An exposed phenylalanine stands out from a loop of acylphosphatase, the target, beside a helix bearing basic side chains and a tyrosine. The binder is an antibody Fv. All structures and outcomes here are computed, so experiments might tell a different story.

Target sequence: MSLVSVEYKVFGRVQGVFFRKYTAQTAKALRLVGWVKNEDDGTVVGVIQGKESSVEKMKDWLSKEGSPKSSINKCEFRNEKTIREFDFDEFIVKK

Starting design: VH: EVQLVQSGAEVKKPGSSVKVSCKASGGTFSDSLISWVRQAPGQGLEWMGVIDPDDGATNYAQKFQGRVTITADESTSTAYMELSSLRSEDTAVYYCARILFYASSKDGRVYWGQGTLVTVSS VL: NFMLTQPHSVSESPGKTVTISCTRSSGSKFPGPVQWYQQRPGSAPTTVIYDDDKRPSGVPDRFSGSIDSSSNSASLTISGLKTEDEADYYCQSLDLSRNNWVFGGGTKLTVL

The predicted pose of the binder on its target:
Amino acid sequence: MSLVSVEYKVFGRVQGVFFRKYTAQTAKALRLVGWVKNEDDGTVVGVIQGKESSVEKMKDWLSKEGSPKSSINKCEFRNEKTIREFDFDEFIVKK
Amino acid sequence: EVQLVQSGAEVKKPGSSVKVSCKASGGTFSDSLISWVRQAPGQGLEWMGVIDPDDGATNYAQKFQGRVTITADESTSTAYMELSSLRSEDTAVYYCARILFYASSKDGRVYWGQGTLVTVSS
Amino acid sequence: NFMLTQPHSVSESPGKTVTISCTRSSGSKFPGPVQWYQQRPGSAPTTVIYDDDKRPSGVPDRFSGSIDSSSNSASLTISGLKTEDEADYYCQSLDLSRNNWVFGGGTKLTVL
Repeated sequence: MSLVSVEYKVFGRVQGVFFRKYTAQTAKALRLVGWVKNEDDGTVVGVIQGKESSVEKMKDWLSKEGSPKSSINKCEFRNEKTIREFDFDEFIVKK
Repeated sequence: EVQLVQSGAEVKKPGSSVKVSCKASGGTFSDSLISWVRQAPGQGLEWMGVIDPDDGATNYAQKFQGRVTITADESTSTAYMELSSLRSEDTAVYYCARILFYASSKDGRVYWGQGTLVTVSS
Repeated sequence: NFMLTQPHSVSESPGKTVTISCTRSSGSKFPGPVQWYQQRPGSAPTTVIYDDDKRPSGVPDRFSGSIDSSSNSASLTISGLKTEDEADYYCQSLDLSRNNWVFGGGTKLTVL
């Protein structure tokens, strides 16, 4: 079972719609660790780490679903790599 | 330490409104969500809605859409739930629940207020 | 409609172990993590498990939570039962497609 780390950036109407908190709840349901943050440019960014299958589900959620009141234009993923150990203890929302 | 203190019990007539307060202490108020939940006598827990005090975003259960208004005042660390057009079936204990998402989590994520009994009778 | 189903009641003797189930209905798209709340008569709920299996500070380690994805269910297990554990227990999750909290119907635990 490979562990994967990936960084993400979500574009669209994704601030002021619970997106960060829904991201945290979704990541926790998938047993992922990492973080999520609002950026000054109106995007939402972060890091997810976990089992490859769970990371793929989270990428799909970040790209297609989002929080109920959000509207996702696109989601970019970068620095996707296998890892041997987690860099985080849990999934958190950053300010 | 995280604590939620709610306003006192209320007796209301049908057709009126009630506004229940929930004062939070401990941690930063805007680092959380505030959810409102009610419990009719002898019944289970029923979710009403939620607010993010950070930006004022709200979401309401469909059953209460149009009758419930949830607000937050960051300067006093207080959330409010107002339910209008009250009916006898709105008689319940109303709870606020605080969900912490940011940092420092040697503790649990969800903390409850003590509850506020609202009785609707003619 | 996302639903959580719990048994109405369970009972067991002091010192023994009980498991309370919480089954998610078919048709839920992507449920959030499960919380468990204890409510003693006349009191507000308190959290005994959050994020499926984590205990808040001050909750005894005889309380544990688990998820069984093959049966789409969560469980609260209480070992070494004490009379003070007699309470109503609610599971709760988030319906991520509707931004709604969903509660189970509650389980009355009697300690005989």

Numbering runs sequentially along each chain. Binder residues are marked VH or VL, and unmarked residues are the target's. Initially, VH surrounds F18 and offers aspartates to R20 and K21, while VL covers Y22 and pairs with K28 and R31.

## Variant 1

VH N59Q with VL K29T is predicted to be harmless but no help, so the starting design remains the running best. The longer glutamine rests against F18, which asparagine only grazes, while threonine gives up a salt bridge to E65. Gains and losses may cancel.

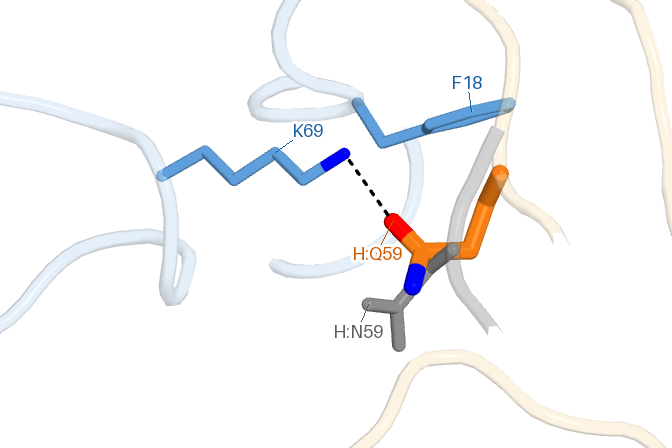
VH N59Q is shown near F18 and K69, with the old side chain gray, the new one orange and target residues blue. In every panel, a dashed line is a polar contact in that particular model; some don't hold up in repeat predictions, and the text doesn't count them.

## Variant 2

Predicted affinity is lower with VH S30G/D52E. In the running best, the serine hydrogen-bonds to K95, and the aspartate lies against F18 while pairing with K21. Glycine lacks the hydroxyl, and glutamate may be too long, but the variant has no reliable structure to confirm either idea.

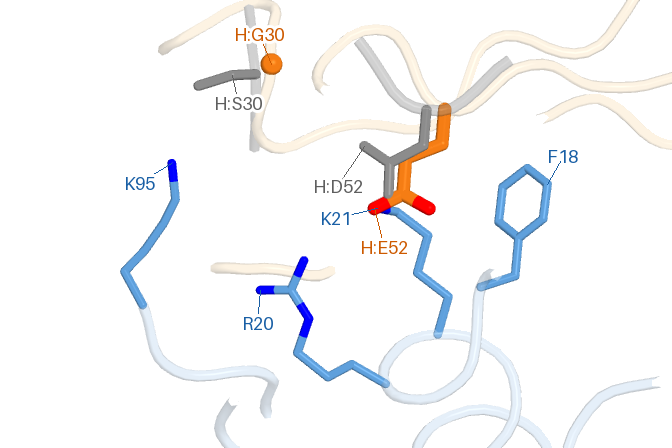
VH S30G/D52E appears with F18, R20, K21 and K95.

## Variant 3

VH F101E/Y102E with VL D95L is predicted to weaken binding greatly. Originally VH F101 covers K21, A24 and Q25, VH Y102 meets V93 and K95, and VL D95 makes no lasting contact. The new complex is uncertain, but replacing broad rings with carboxylates probably sacrifices packing.

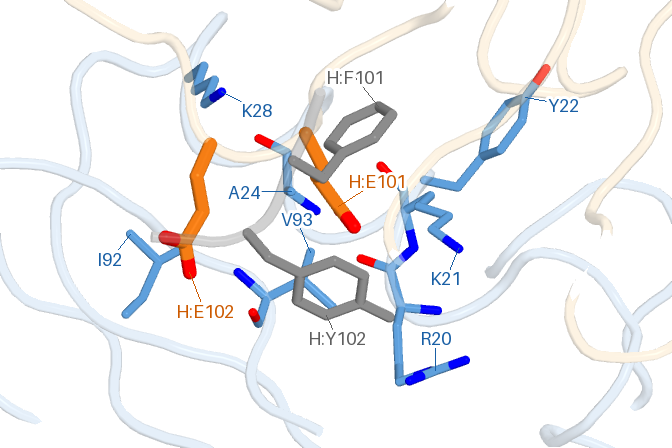
VH F101E/Y102E is overlaid on the earlier pose, near K21, A24 and V93.

## Variant 4

With VH R109K and VL L96F/N99S, the Fv is less likely to bind, by the model. VH R109 has no stable target partner, whereas VL L96 touches Y22 and T26, and VL N99 touches Y22 and P68. A disturbed fit around Y22 is plausible, although the variant cannot be placed reliably.

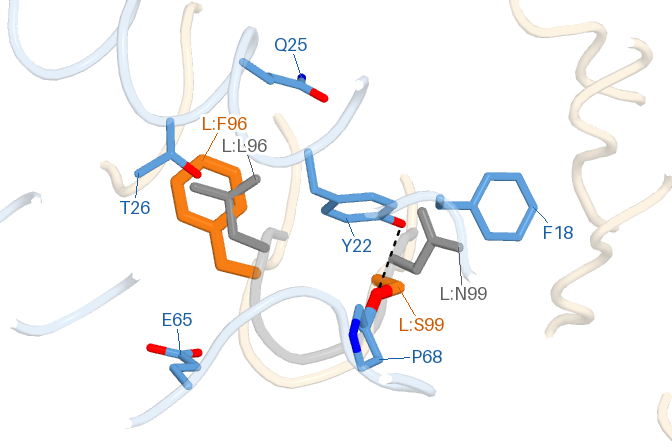
VL L96F/N99S is drawn with Y22, T26 and P68.

## Variant 5

VH D55E with VL D53Q is predicted to strengthen binding, and both substitutions enter the running best. Where aspartate merely rests on G16, the longer glutamate also hydrogen-bonds to N38 and the backbone of G16 and V17, and forms a salt bridge with R20. VH F101 gains a backbone hydrogen bond to V93, while VL position 53 loses its salt bridge to R31. The extra reach may explain the gain, though neither substitution is tested alone.

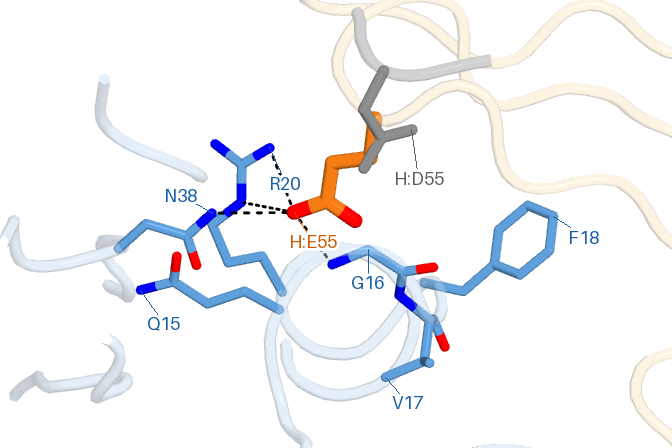
VH D55E is shown with G16, V17, R20 and N38.

## Variant 6

Combining VH D52W with VL N99M is predicted to be very harmful. Tryptophan removes the charge paired with K21 and adds bulk beside F18, while methionine lacks the amide that hydrogen-bonds to Y22. Without a trustworthy structure, these remain possible causes.

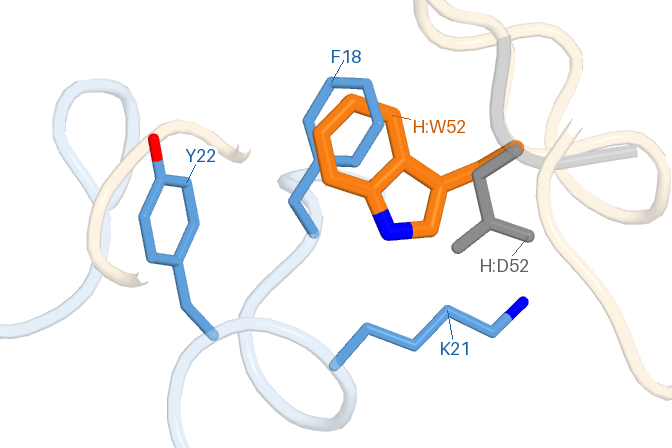
VH D52W is overlaid on the earlier pose beside F18, K21 and Y22.

## Variant 7

VH E55D with VL N99G leaves predicted affinity about level, and the running best stands. Aspartate only brushes G16 and V17, and glycine retains just the backbone hydrogen bond to Y22. New packing of VL F30 on W61 and VL D52 on R31 may compensate, or the lost bonds may matter less than they appear to.

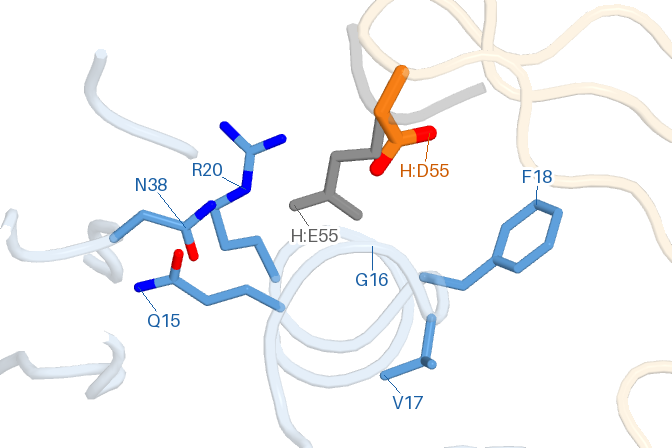
VH E55D appears with G16, V17, R20 and N38.

## Variant 8

Predicted affinity is much lower for VH E55K with VL S97I. The serine only skims P68, whereas the glutamate pairs with R20. Lysine there would presumably be repelled by the arginine, though the resulting arrangement is unresolved.

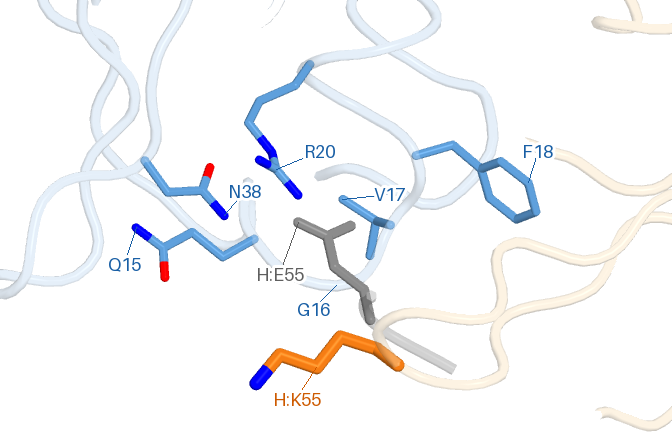
VH E55K is drawn with G16, V17, R20 and N38.

## Variant 9

VH T58R/S105D makes binding far less likely, by the model. VH T58 hydrogen-bonds through its backbone to K69, and VH S105 lies at the edge of E90. Each substitution could bring like charges together, but no dependable complex emerges to show it.

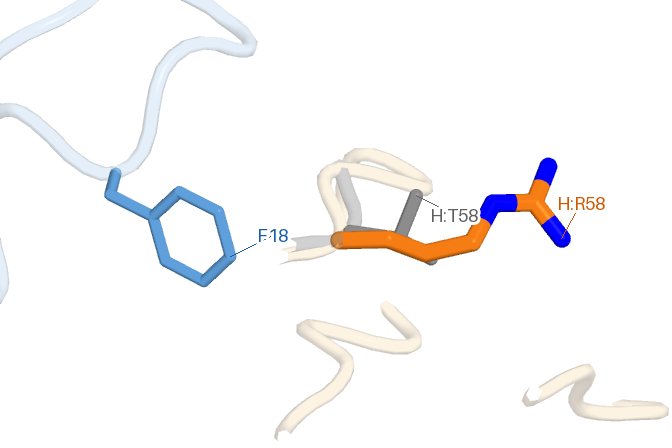
VH T58R is shown with F18.

## Variant 10

VH E55D with VL Q53S/L94Y is predicted to be harmful. Aspartate keeps a hydrogen bond to the G16 backbone but loses V17, R20 and N38. Tyrosine retains the leucine's contact with Q25 but not Y22, and VL position 53 stays disengaged. Since VH E55D is tolerated in variant 7, suspicion leans toward VL L94Y.

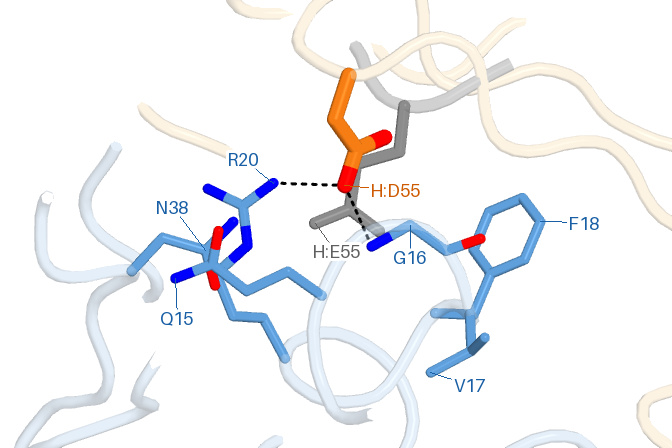
VH E55D is pictured with G16, V17, R20 and N38.

## Variant 11

For VH D52E/E55F, predicted affinity is far lower. The acid paired with K21 lengthens, and the one paired with R20 becomes a ring unable to replace its hydrogen bonds. Lost polar complementarity is a reasonable inference, with the binding geometry left uncertain.

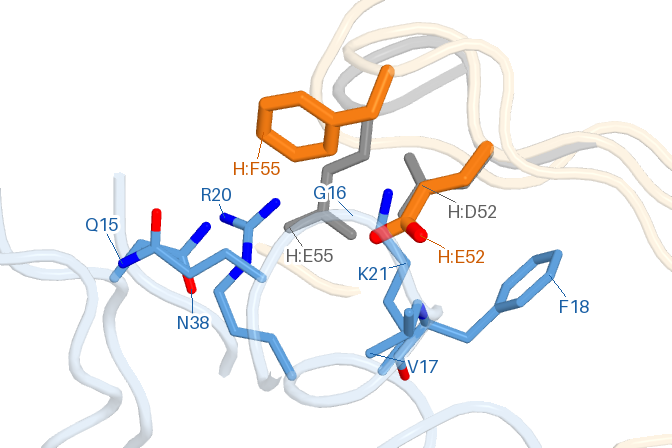
VH D52E/E55F is overlaid on the earlier pose near G16, F18, R20 and K21.

## Variant 12

VH L100S with VL P33L/N99F is predicted to strengthen binding greatly, and all three join the running best. VL F99 gives up asparagine's hydrogen bonds to Y22 but extends the packing from Y22 and P68 to W61, while VH N59 now hydrogen-bonds to Y22. VL L33 reaches A29 as well as K28. VH position 100 makes no steady contact before or after, though VH R109 no longer sits near the like charge of K28. Broader nonpolar contact and reduced repulsion may both contribute.

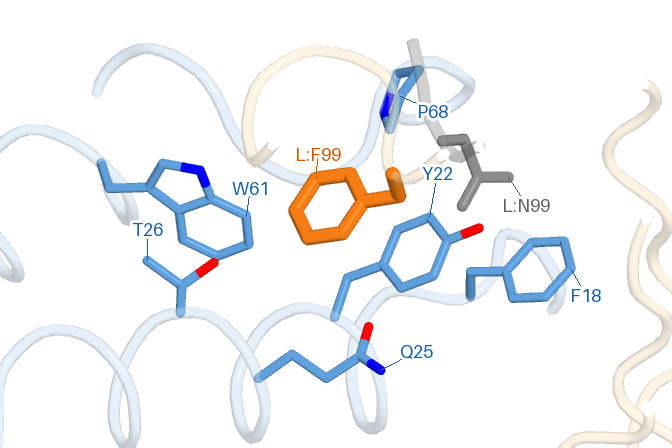
VL N99F is shown with Y22, W61 and P68.

## Variant 13

VH I51W/E55P is predicted to be strongly harmful. Proline still touches G16 but loses the hydrogen bond there and the salt bridge to R20, and tryptophan loses isoleucine's faint contact with F18. The Fv shifts, and the backbone bonds from VH S30 and VH S32 to K21 disappear, suggesting that the disruption spreads beyond CDR-H2.

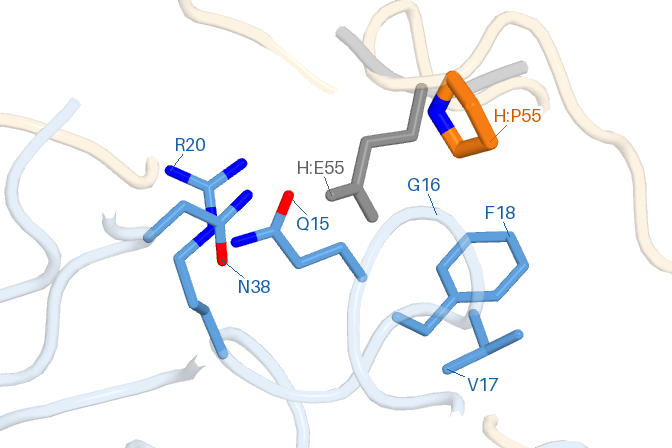
VH E55P appears with G16, V17, R20 and N38.

## Variant 14

The model makes VH L33Y with VL D52Y/F99V much less likely to bind. The substitutions enlarge a leucine lying against F18 and K21, remove the acid paired with R31, and shrink the side chain spanning Y22, W61 and P68. Any could be responsible, and no credible placement separates them.

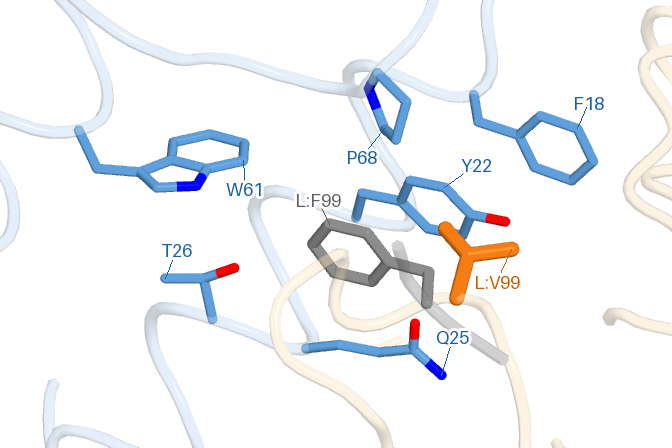
VL F99V is overlaid on the earlier pose near Y22, W61 and P68.

## Variant 15

VH S32E with VL L33Y gives sharply lower predicted affinity. The serine's backbone bond to K21 and the leucine's packing against K28 and A29 both vanish, and neither replacement finds a lasting target partner. The larger side chains may not fit along the helix.

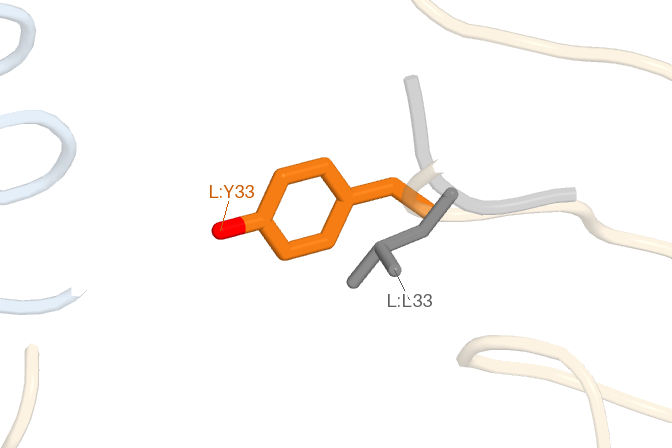
VL L33Y is shown with the old binder laid onto the new pose and no target residue close enough to draw.

## Variant 16

VH L33Y/F101W is predicted to weaken binding severely. Tyrosine still meets F18 and K21, but tryptophan keeps only K21 and Q25, losing A24 and V93. The backbone bonds from VH S30 and VH S32 to K21 also go, perhaps because the bigger side chains prevent close seating.

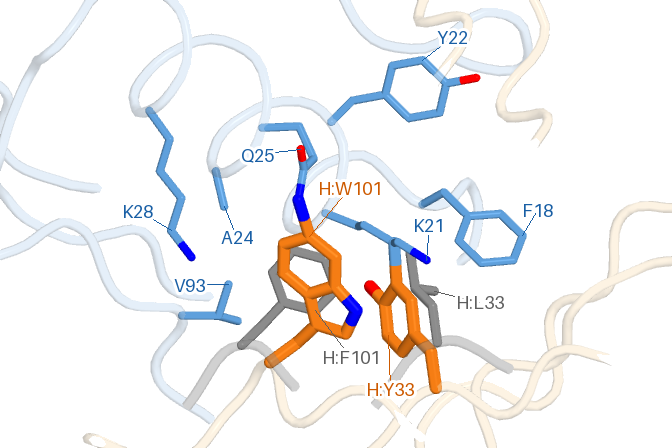
VH L33Y/F101W is drawn with F18, K21, A24, Q25 and V93.

## The resulting design

The overall best is variant 12, carrying VH D55E/L100S and VL P33L/D53Q/N99F. Its predicted affinity is much higher than the starting design's, with moderate confidence in the modelled interface.

Final sequence: VH: EVQLVQSGAEVKKPGSSVKVSCKASGGTFSDSLISWVRQAPGQGLEWMGVIDPDEGATNYAQKFQGRVTITADESTSTAYMELSSLRSEDTAVYYCARISFYASSKDGRVYWGQGTLVTVSS VL: NFMLTQPHSVSESPGKTVTISCTRSSGSKFPGLVQWYQQRPGSAPTTVIYDDQKRPSGVPDRFSGSIDSSSNSASLTISGLKTEDEADYYCQSLDLSRFNWVFGGGTKLTVL

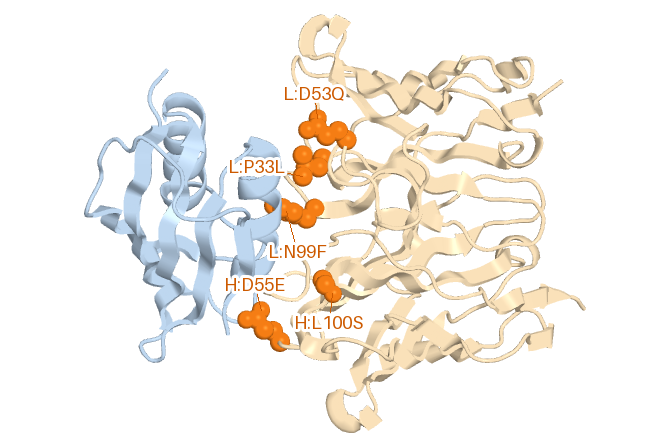
The final complex shows the target in pale blue, the binder in pale orange and side chains that differ from the start as orange spheres.

The predictions favor compact side chains around F18, at VH L33, VH V50 and VH A57, and acids facing the target's basic residues: VH D52 for K21, VH D54 and VH E55 for R20, VL D51 for K28 and VL D52 for R31. At VH position 55, glutamate reaches farther, though aspartate can be tolerated.

They also favor aromatic rings at VH F101 and VH Y102, spanning the helix and V93, and at VL F99, against Y22, W61 and P68, with VL L33 and VL L94 lying along the helix. They disfavor removing the acid at VH position 52 or 55, lengthening VH D52, charging the CDR-H3 rings, and enlarging the interface leucines into aromatics. Because every variant combines substitutions, each of these preferences remains an inference.